An exposed tryptophan, near a loop rich in acidic residues, marks this site on a bacterial transcription factor zinc-finger domain-containing protein. A 93-residue minibinder faces it with helices 1 and 3.

Target: MNKRMKMCPACQQGYLYHSKPKYLHDEIILCDECDAVWLKGMNIFYGEYEKDFYSYVPFMESQGITSECIWEGDLFDHPYYEDENSNDMD

Starting binder: NIALEIAIVKEAYEQLVNRVKRLEIKVKHEEDKELEEDFEKLAEKNEEVVKIYKEKGLLSKSARIELMKKAAVVSILLDELFAVVHAKKFARQ

Folding the sequences together gives this model.
Amino acid sequence: MNKRMKMCPACQQGYLYHSKPKYLHDEIILCDECDAVWLKGMNIFYGEYEKDFYSYVPFMESQGITSECIWEGDLFDHPYYEDENSNDMD
Amino acid sequence: NIALEIAIVKEAYEQLVNRVKRLEIKVKHEEDKELEEDFEKLAEKNEEVVKIYKEKGLLSKSARIELMKKAAVVSILLDELFAVVHAKKFARQ
């Protein structure tokens, strides 16, 4: 079966990627269009009752990564596919 | 109140600039001259928004209005070009 890329649940326009910013220790899940980011272990959805994502630029700044350094690295090379979060593959 | 209005415009400006940056990264991966030309047109209009923000600032109501009008144009172009980028990705899968 062909894998489908996971659409960003926050903006419903962009798609999610396994992203490795150059100066960040961990990989994250990043939307290629809006600010949405999910950290390892977070549930990937958008709900009004709890915060299920971060804003990428403020998150990177909180980690001491600023200016053009925020945009360096492997940001959009590795798509996040539907069903990756469940580990349920045929 | 003026402080709230400034904060709203500043947030919209920052999100716009970040969206343009994301599109720039995606366009560079496409190797498509027509898409690059369309992005250059978008980038020129975004420069007008950036110029207002940096040179006039947000204390002036007329500057906030001008910035938001120009930002709306860029936002429409962003929506259009992101749709093209996503369509090209699906065609190559």

All structures and binding outcomes here come from a predictive model, not from experiments. Each trial alters the parent, the best design so far. Residues belong to the binder unless marked as the target's.

## Trial 1

Problem: Arg22 (helix 1) pairs with target Asp35 and lies against target Trp71 and Phe76, while Phe90 (helix 3) touches target Tyr15. What follows from Arg22 to Ala with Phe90 to Val?

Solution: The pair is predicted to weaken binding greatly, leaving no reliable pose. Both swaps shrink contacting side chains, so either could be responsible.

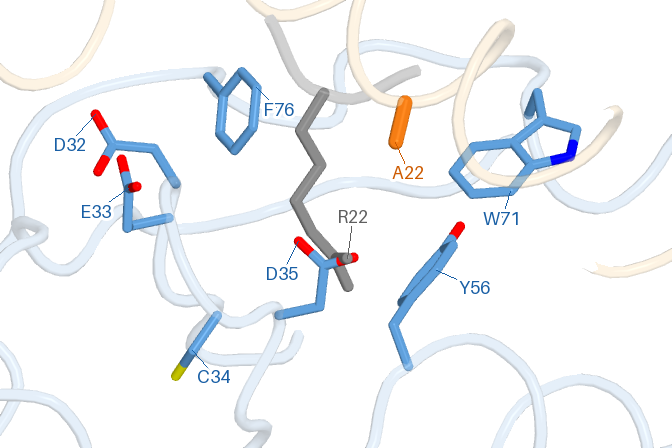
Arg22 to Ala near target Asp35, Trp71 and Phe76, with the old side chain gray, the new one orange and target residues blue. Throughout, dashed lines are the polar contacts of just the one model drawn; the text goes by what most predictions agree on, which may be fewer bonds.

## Trial 2

Problem: His29 (helix 1) grazes target Asp77. How does His29 to Lys fare?

Solution: It is predicted to strengthen binding and is kept. Lysine forms a salt bridge with target Asp77, probably helped by its reach and positive charge.

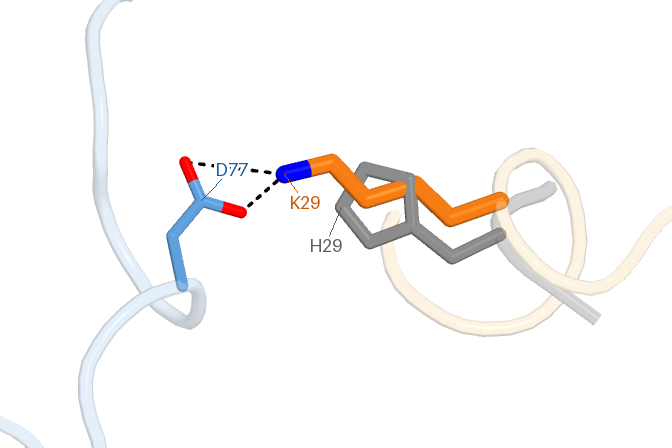
His29 to Lys beside target Asp77.

## Trial 3

Problem: Lys26 (helix 1) bonds with target Tyr17 and Asp32, and Phe82 (helix 3) rests against target Glu33. What do Lys26 to Ala and Phe82 to Tyr do?

Solution: Predicted binding weakens sharply, and no dependable complex emerges. Losing lysine's hydrogen bond and salt bridge is a plausible cause, though the added hydroxyl may contribute.

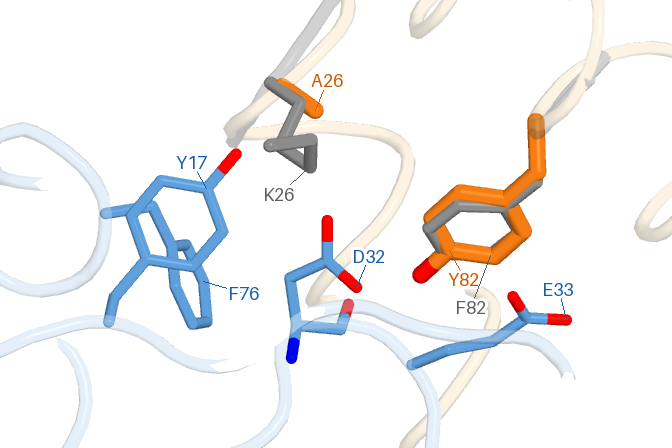
Lys26 to Ala and Phe82 to Tyr, overlaid on the parent's pose, with target Tyr17, Asp32 and Glu33.

## Trial 4

Problem: Gln15 (helix 1) brushes target Asp35, and Lys89 (helix 3) touches target Pro79. What about Gln15 to Ser with Lys89 to Glu?

Solution: Together they are predicted to strengthen binding, and both carry forward. Ser15 stays peripheral, while Glu89 hydrogen-bonds to target Tyr17 despite the like charge of target Asp32. Lys29 trades its salt bridge for a bond to the target's Phe76 backbone, and Arg19 and Arg22 lose some contact. The new bonds may explain the gain, but neither swap is isolated.

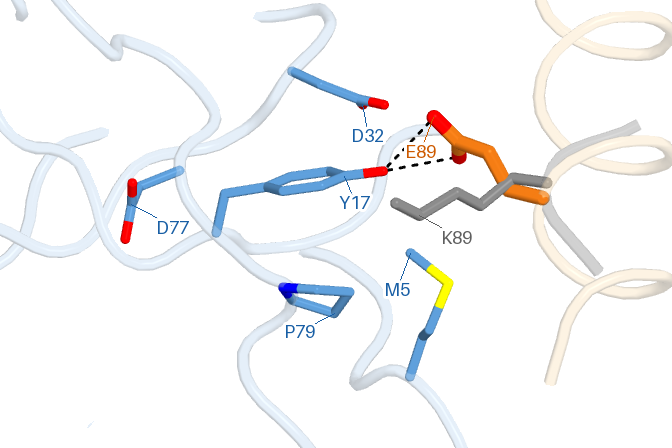
Lys89 to Glu near target Tyr17, Asp32 and Pro79.

## Trial 5

Problem: Arg22 and Lys26 form salt bridges with target Asp35 and Asp32, respectively. What happens with Arg22 to Tyr and Lys26 to His?

Solution: Binding is predicted to weaken severely, with no trustworthy placement. The rings probably cannot replace long, positive side chains along the acidic loop.

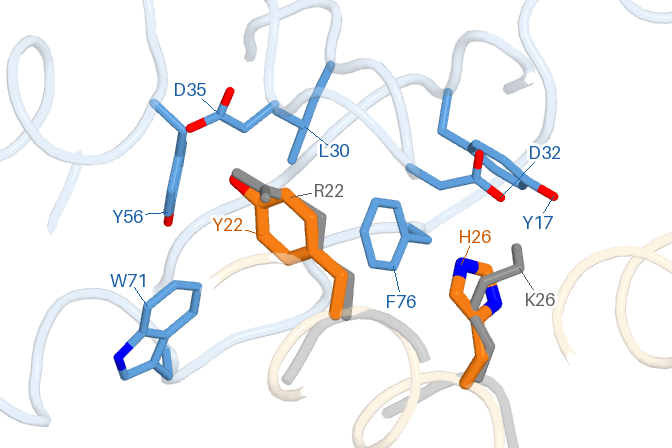
Arg22 to Tyr and Lys26 to His near target Asp32, Asp35 and Trp71.

## Trial 6

Problem: Phe90 lies against target Met5 and Tyr15. What does Phe90 to Leu do?

Solution: Predicted binding is essentially unchanged, and the parent stays. Leucine only skims both residues, but its hydrophobic character may suffice in this parent.

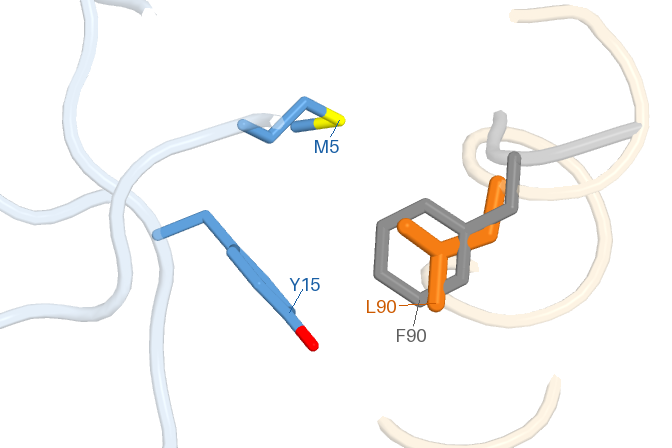
Phe90 to Leu beside target Met5 and Tyr15.

## Trial 7

Problem: His86 (helix 3) touches target Tyr15 and Glu33 and hydrogen-bonds to target Asp32. How does His86 to Lys compare?

Solution: The swap is predicted to weaken binding. Lysine gains a salt bridge to target Glu33 and a bond to the target's Gln13 backbone. However, target Asp32 loses its contacts with His86 and Phe82, which may outweigh those gains.

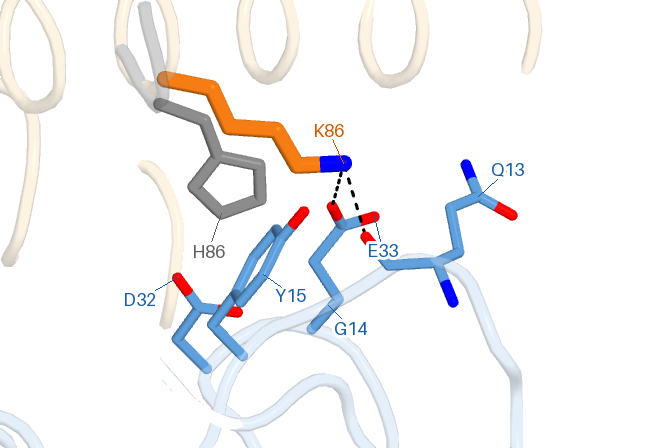
His86 to Lys among target Gln13, Tyr15, Asp32 and Glu33.

## Trial 8

Problem: Arg19 (helix 1) makes a salt bridge with target Glu33. What comes of Arg19 to Leu?

Solution: This swap alone is predicted to weaken binding drastically. No credible pose remains, suggesting that the charge pair helps anchor the helix.

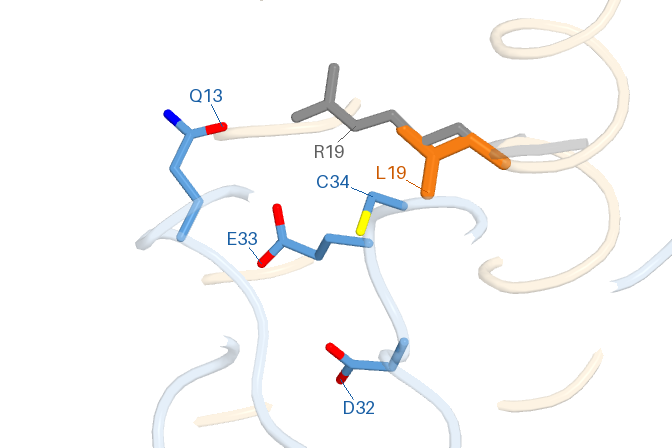
Arg19 to Leu near target Gln13 and Glu33.

## Trial 9

Problem: Arg19 pairs with target Glu33, and Lys21 (helix 1) leans on target Trp71. What about Arg19 to Met with Lys21 to Ala?

Solution: Modelled binding is far weaker, and placement becomes uncertain. Methionine is long but uncharged, so the missing salt bridge may again matter. Alanine's share is unknown.

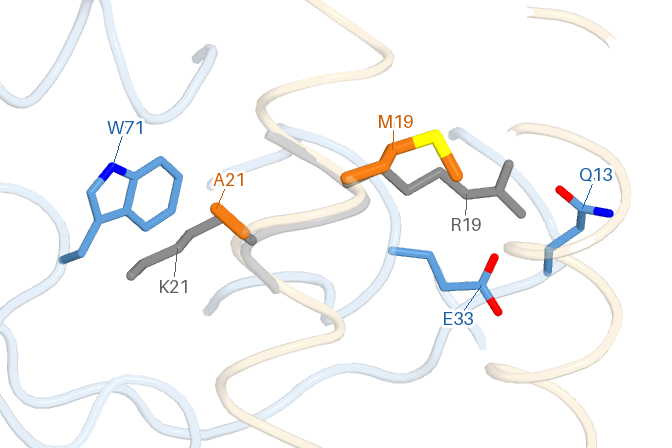
Arg19 to Met and Lys21 to Ala with target Glu33 and Trp71.

## Trial 10

Problem: Arg19 and Arg22 pair with target Glu33 and Asp35. How do Arg19 to Glu and Arg22 to Pro fare?

Solution: They are predicted to weaken binding greatly and give no reliable complex. Glutamate probably repels the acidic loop, and proline may distort helix 1.

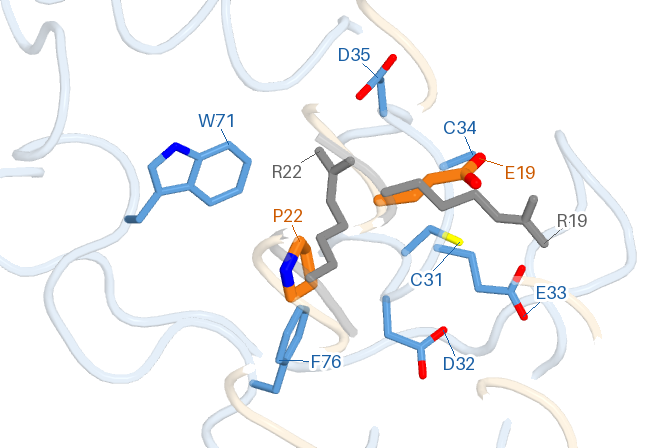
Arg19 to Glu and Arg22 to Pro, overlaid on the parent's pose, with target Glu33, Asp35 and Trp71.

## Trial 11

Problem: Asp79 (helix 3) hydrogen-bonds to target Gln13 close to target Glu33, and His86 bonds to target Asp32. What results from Asp79 to Gln with His86 to Lys?

Solution: A large weakening of binding is predicted. Lys86 behaves as in trial 7, Gln79 makes no lasting contact, and Arg19 loses its salt bridge, which may explain the steeper drop.

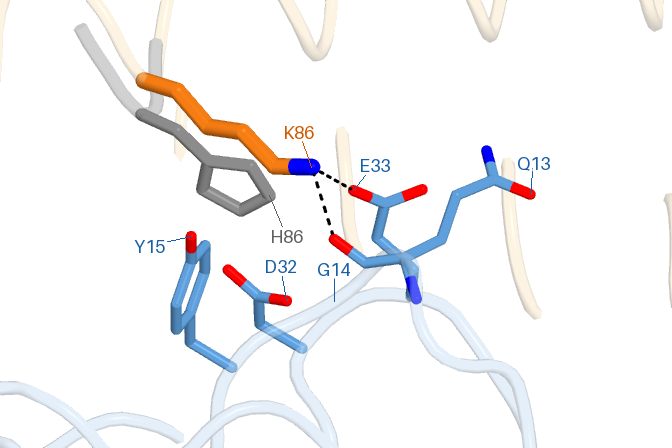
His86 to Lys near target Gln13, Asp32 and Glu33.

## Trial 12

Problem: Neither Asn46 (helix 2) nor Met68 (helix 3) consistently touches the target. What do Asn46 to Phe and Met68 to Lys do?

Solution: They are predicted to weaken binding. Neither new residue engages the target, so contacts do not explain the result.

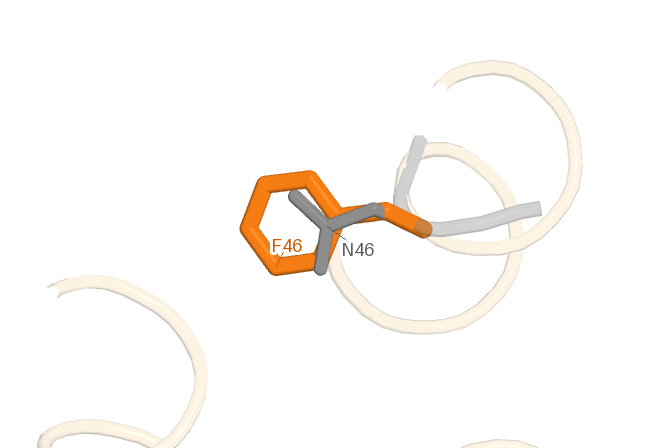
Asn46 to Phe, with no target residue near enough to draw.

## Trial 13

Problem: Asp79 bonds to target Gln13, and Gln93, at the binder's tail, touches target Met5. What follows from Asp79 to Gln with Gln93 to Val?

Solution: Computed binding holds about level, and neither swap is kept. Gln79 loses the hydrogen bond, while Val93 nestles against target Lys3, Met5 and Tyr81. The effects may cancel, or both may be small here.

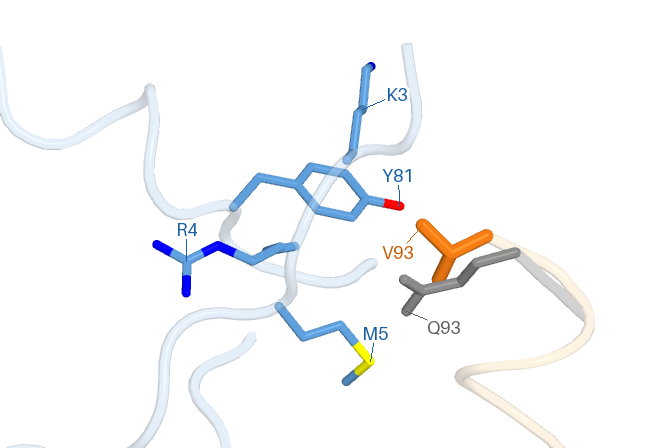
Gln93 to Val among target Lys3, Met5 and Tyr81.

## Trial 14

Problem: Asn18 (helix 1) rests against target Trp71. How does Asn18 to Thr compare?

Solution: Predicted binding weakens steeply, with no convincing pose. Threonine branches close to the backbone and may suit neither the helix nor the space beside the tryptophan.

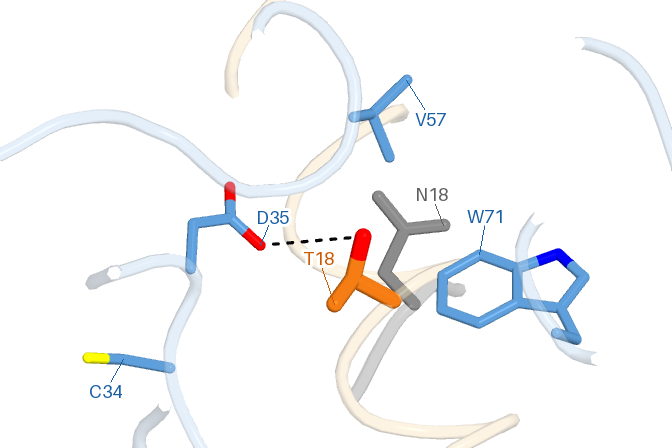
Asn18 to Thr near target Asp35, Val57 and Trp71.

## Trial 15

Problem: Arg22 spans the target's acidic loop, Trp71 and Phe76. What does Arg22 to His do?

Solution: It is predicted to weaken binding greatly. Histidine retains the aromatic contacts and hydrogen-bonds to the loop's backbone, but lacks the salt bridge to target Asp35, and Asn18 leaves target Trp71. Charge and reach appear to matter more than added contacts.

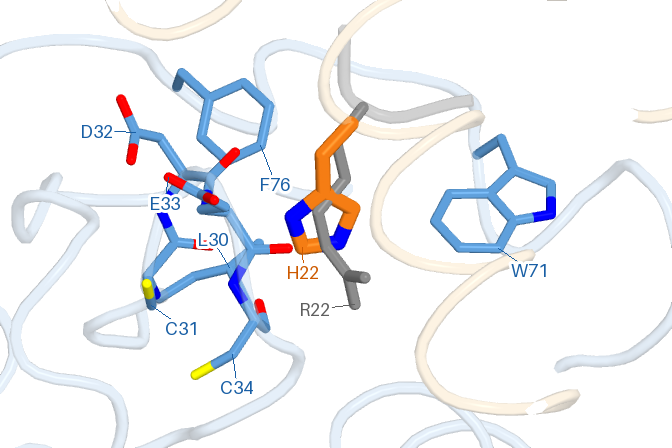
Arg22 to His among target Asp32, Glu33, Trp71 and Phe76.

## Trial 16

Problem: Arg19 meets target Glu33, and Lys21 meets target Trp71. What about Arg19 to Asn with Lys21 to Trp?

Solution: Much weaker binding is expected, and the binder has no assured placement. Losing arginine's charge could be enough, though the bulky tryptophan may also interfere.

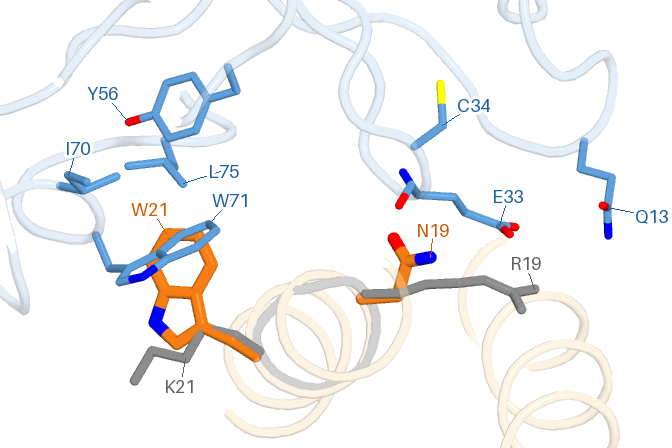
Arg19 to Asn and Lys21 to Trp, overlaid on the parent's pose, with target Glu33 and Trp71.

## Trial 17

Problem: Lys21 touches target Trp71, and Glu89 hydrogen-bonds to target Tyr17. What comes of Lys21 to Gln with Glu89 to Phe?

Solution: The combination is predicted to weaken binding sharply. Gln21 still touches the tryptophan, while Phe89 lies against target Met5 and Pro79. The lost hydrogen bond or the lost positive charge could be responsible.

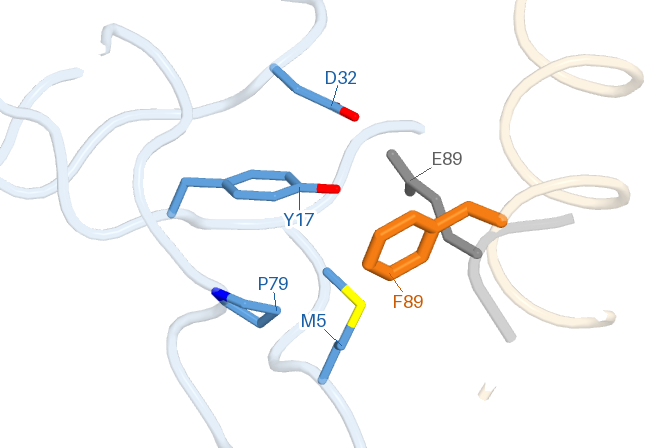
Glu89 to Phe near target Met5, Tyr17 and Pro79.

## Trial 18

Problem: Ser15 grazes target Asp35, and Lys69 (helix 3) has no regular target partner. How do Ser15 to Gln and Lys69 to Glu fare?

Solution: They are predicted to strengthen binding, and both are kept. Neither new residue holds a target contact. Arg19 gains packing against target Glu33 as His86 loses it, but the contacts offer no clear explanation.

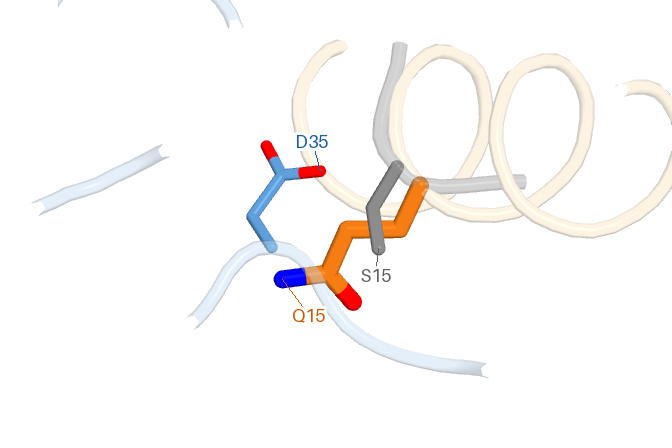
Ser15 to Gln near target Asp35.

## Trial 19

Problem: Phe90 still lies against target Met5 and Tyr15. What does Phe90 to Leu do in this parent?

Solution: Here it is predicted to weaken binding. Leucine touches only target Met5, and Gln93 loses a hydrogen bond to target Tyr81, although Lys21 gains a salt bridge to target Glu68. Set beside trial 6, this suggests that the ring's value depends on the surrounding sequence.

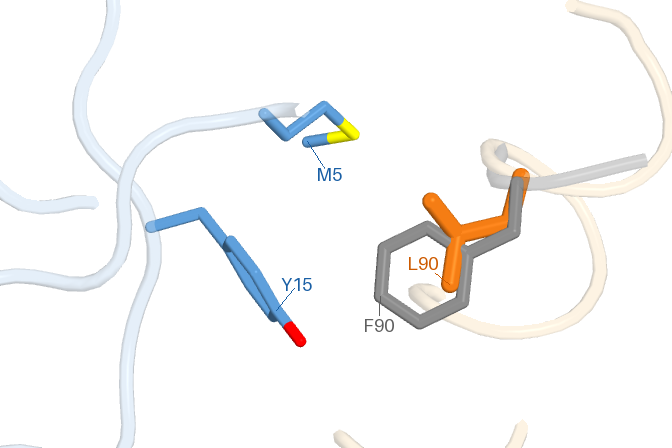
Phe90 to Leu with target Met5 and Tyr15.

## What this target wants

The best design comes from trial 18 and is predicted to bind far more strongly than the start. It carries His29 to Lys, Lys69 to Glu and Lys89 to Glu, with Gln15 restored.

Final binder: NIALEIAIVKEAYEQLVNRVKRLEIKVKKEEDKELEEDFEKLAEKNEEVVKIYKEKGLLSKSARIELMEKAAVVSILLDELFAVVHAKEFARQ

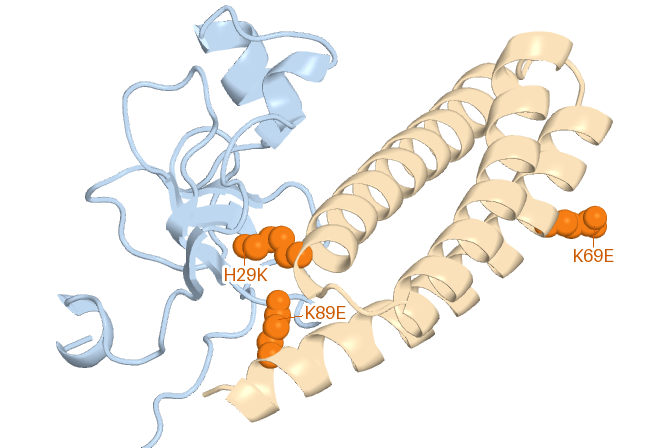
The final complex, with the target pale blue, the binder pale orange and side chains that differ from the start as orange spheres.

On helix 1, the predictions favor long, positive side chains facing the acidic loop: Arg19 for target Glu33, Arg22 for target Asp35 and, on evidence from paired swaps only, Lys26 for target Asp32. Asn18, Lys21 and Ile25 cover target Trp71, and Lys29 reaches the target's Phe76 backbone.

On helix 3, they favor His86 bonding to target Asp32 and Phe90 against target Met5 and Tyr15. Glu89, bonding to target Tyr17, also looks useful, though it is never tested alone.

The predictions argue against replacing either arginine, or putting threonine at position 18 or lysine at 86. Even on this acidic surface, positive charge appears to help only where it fits.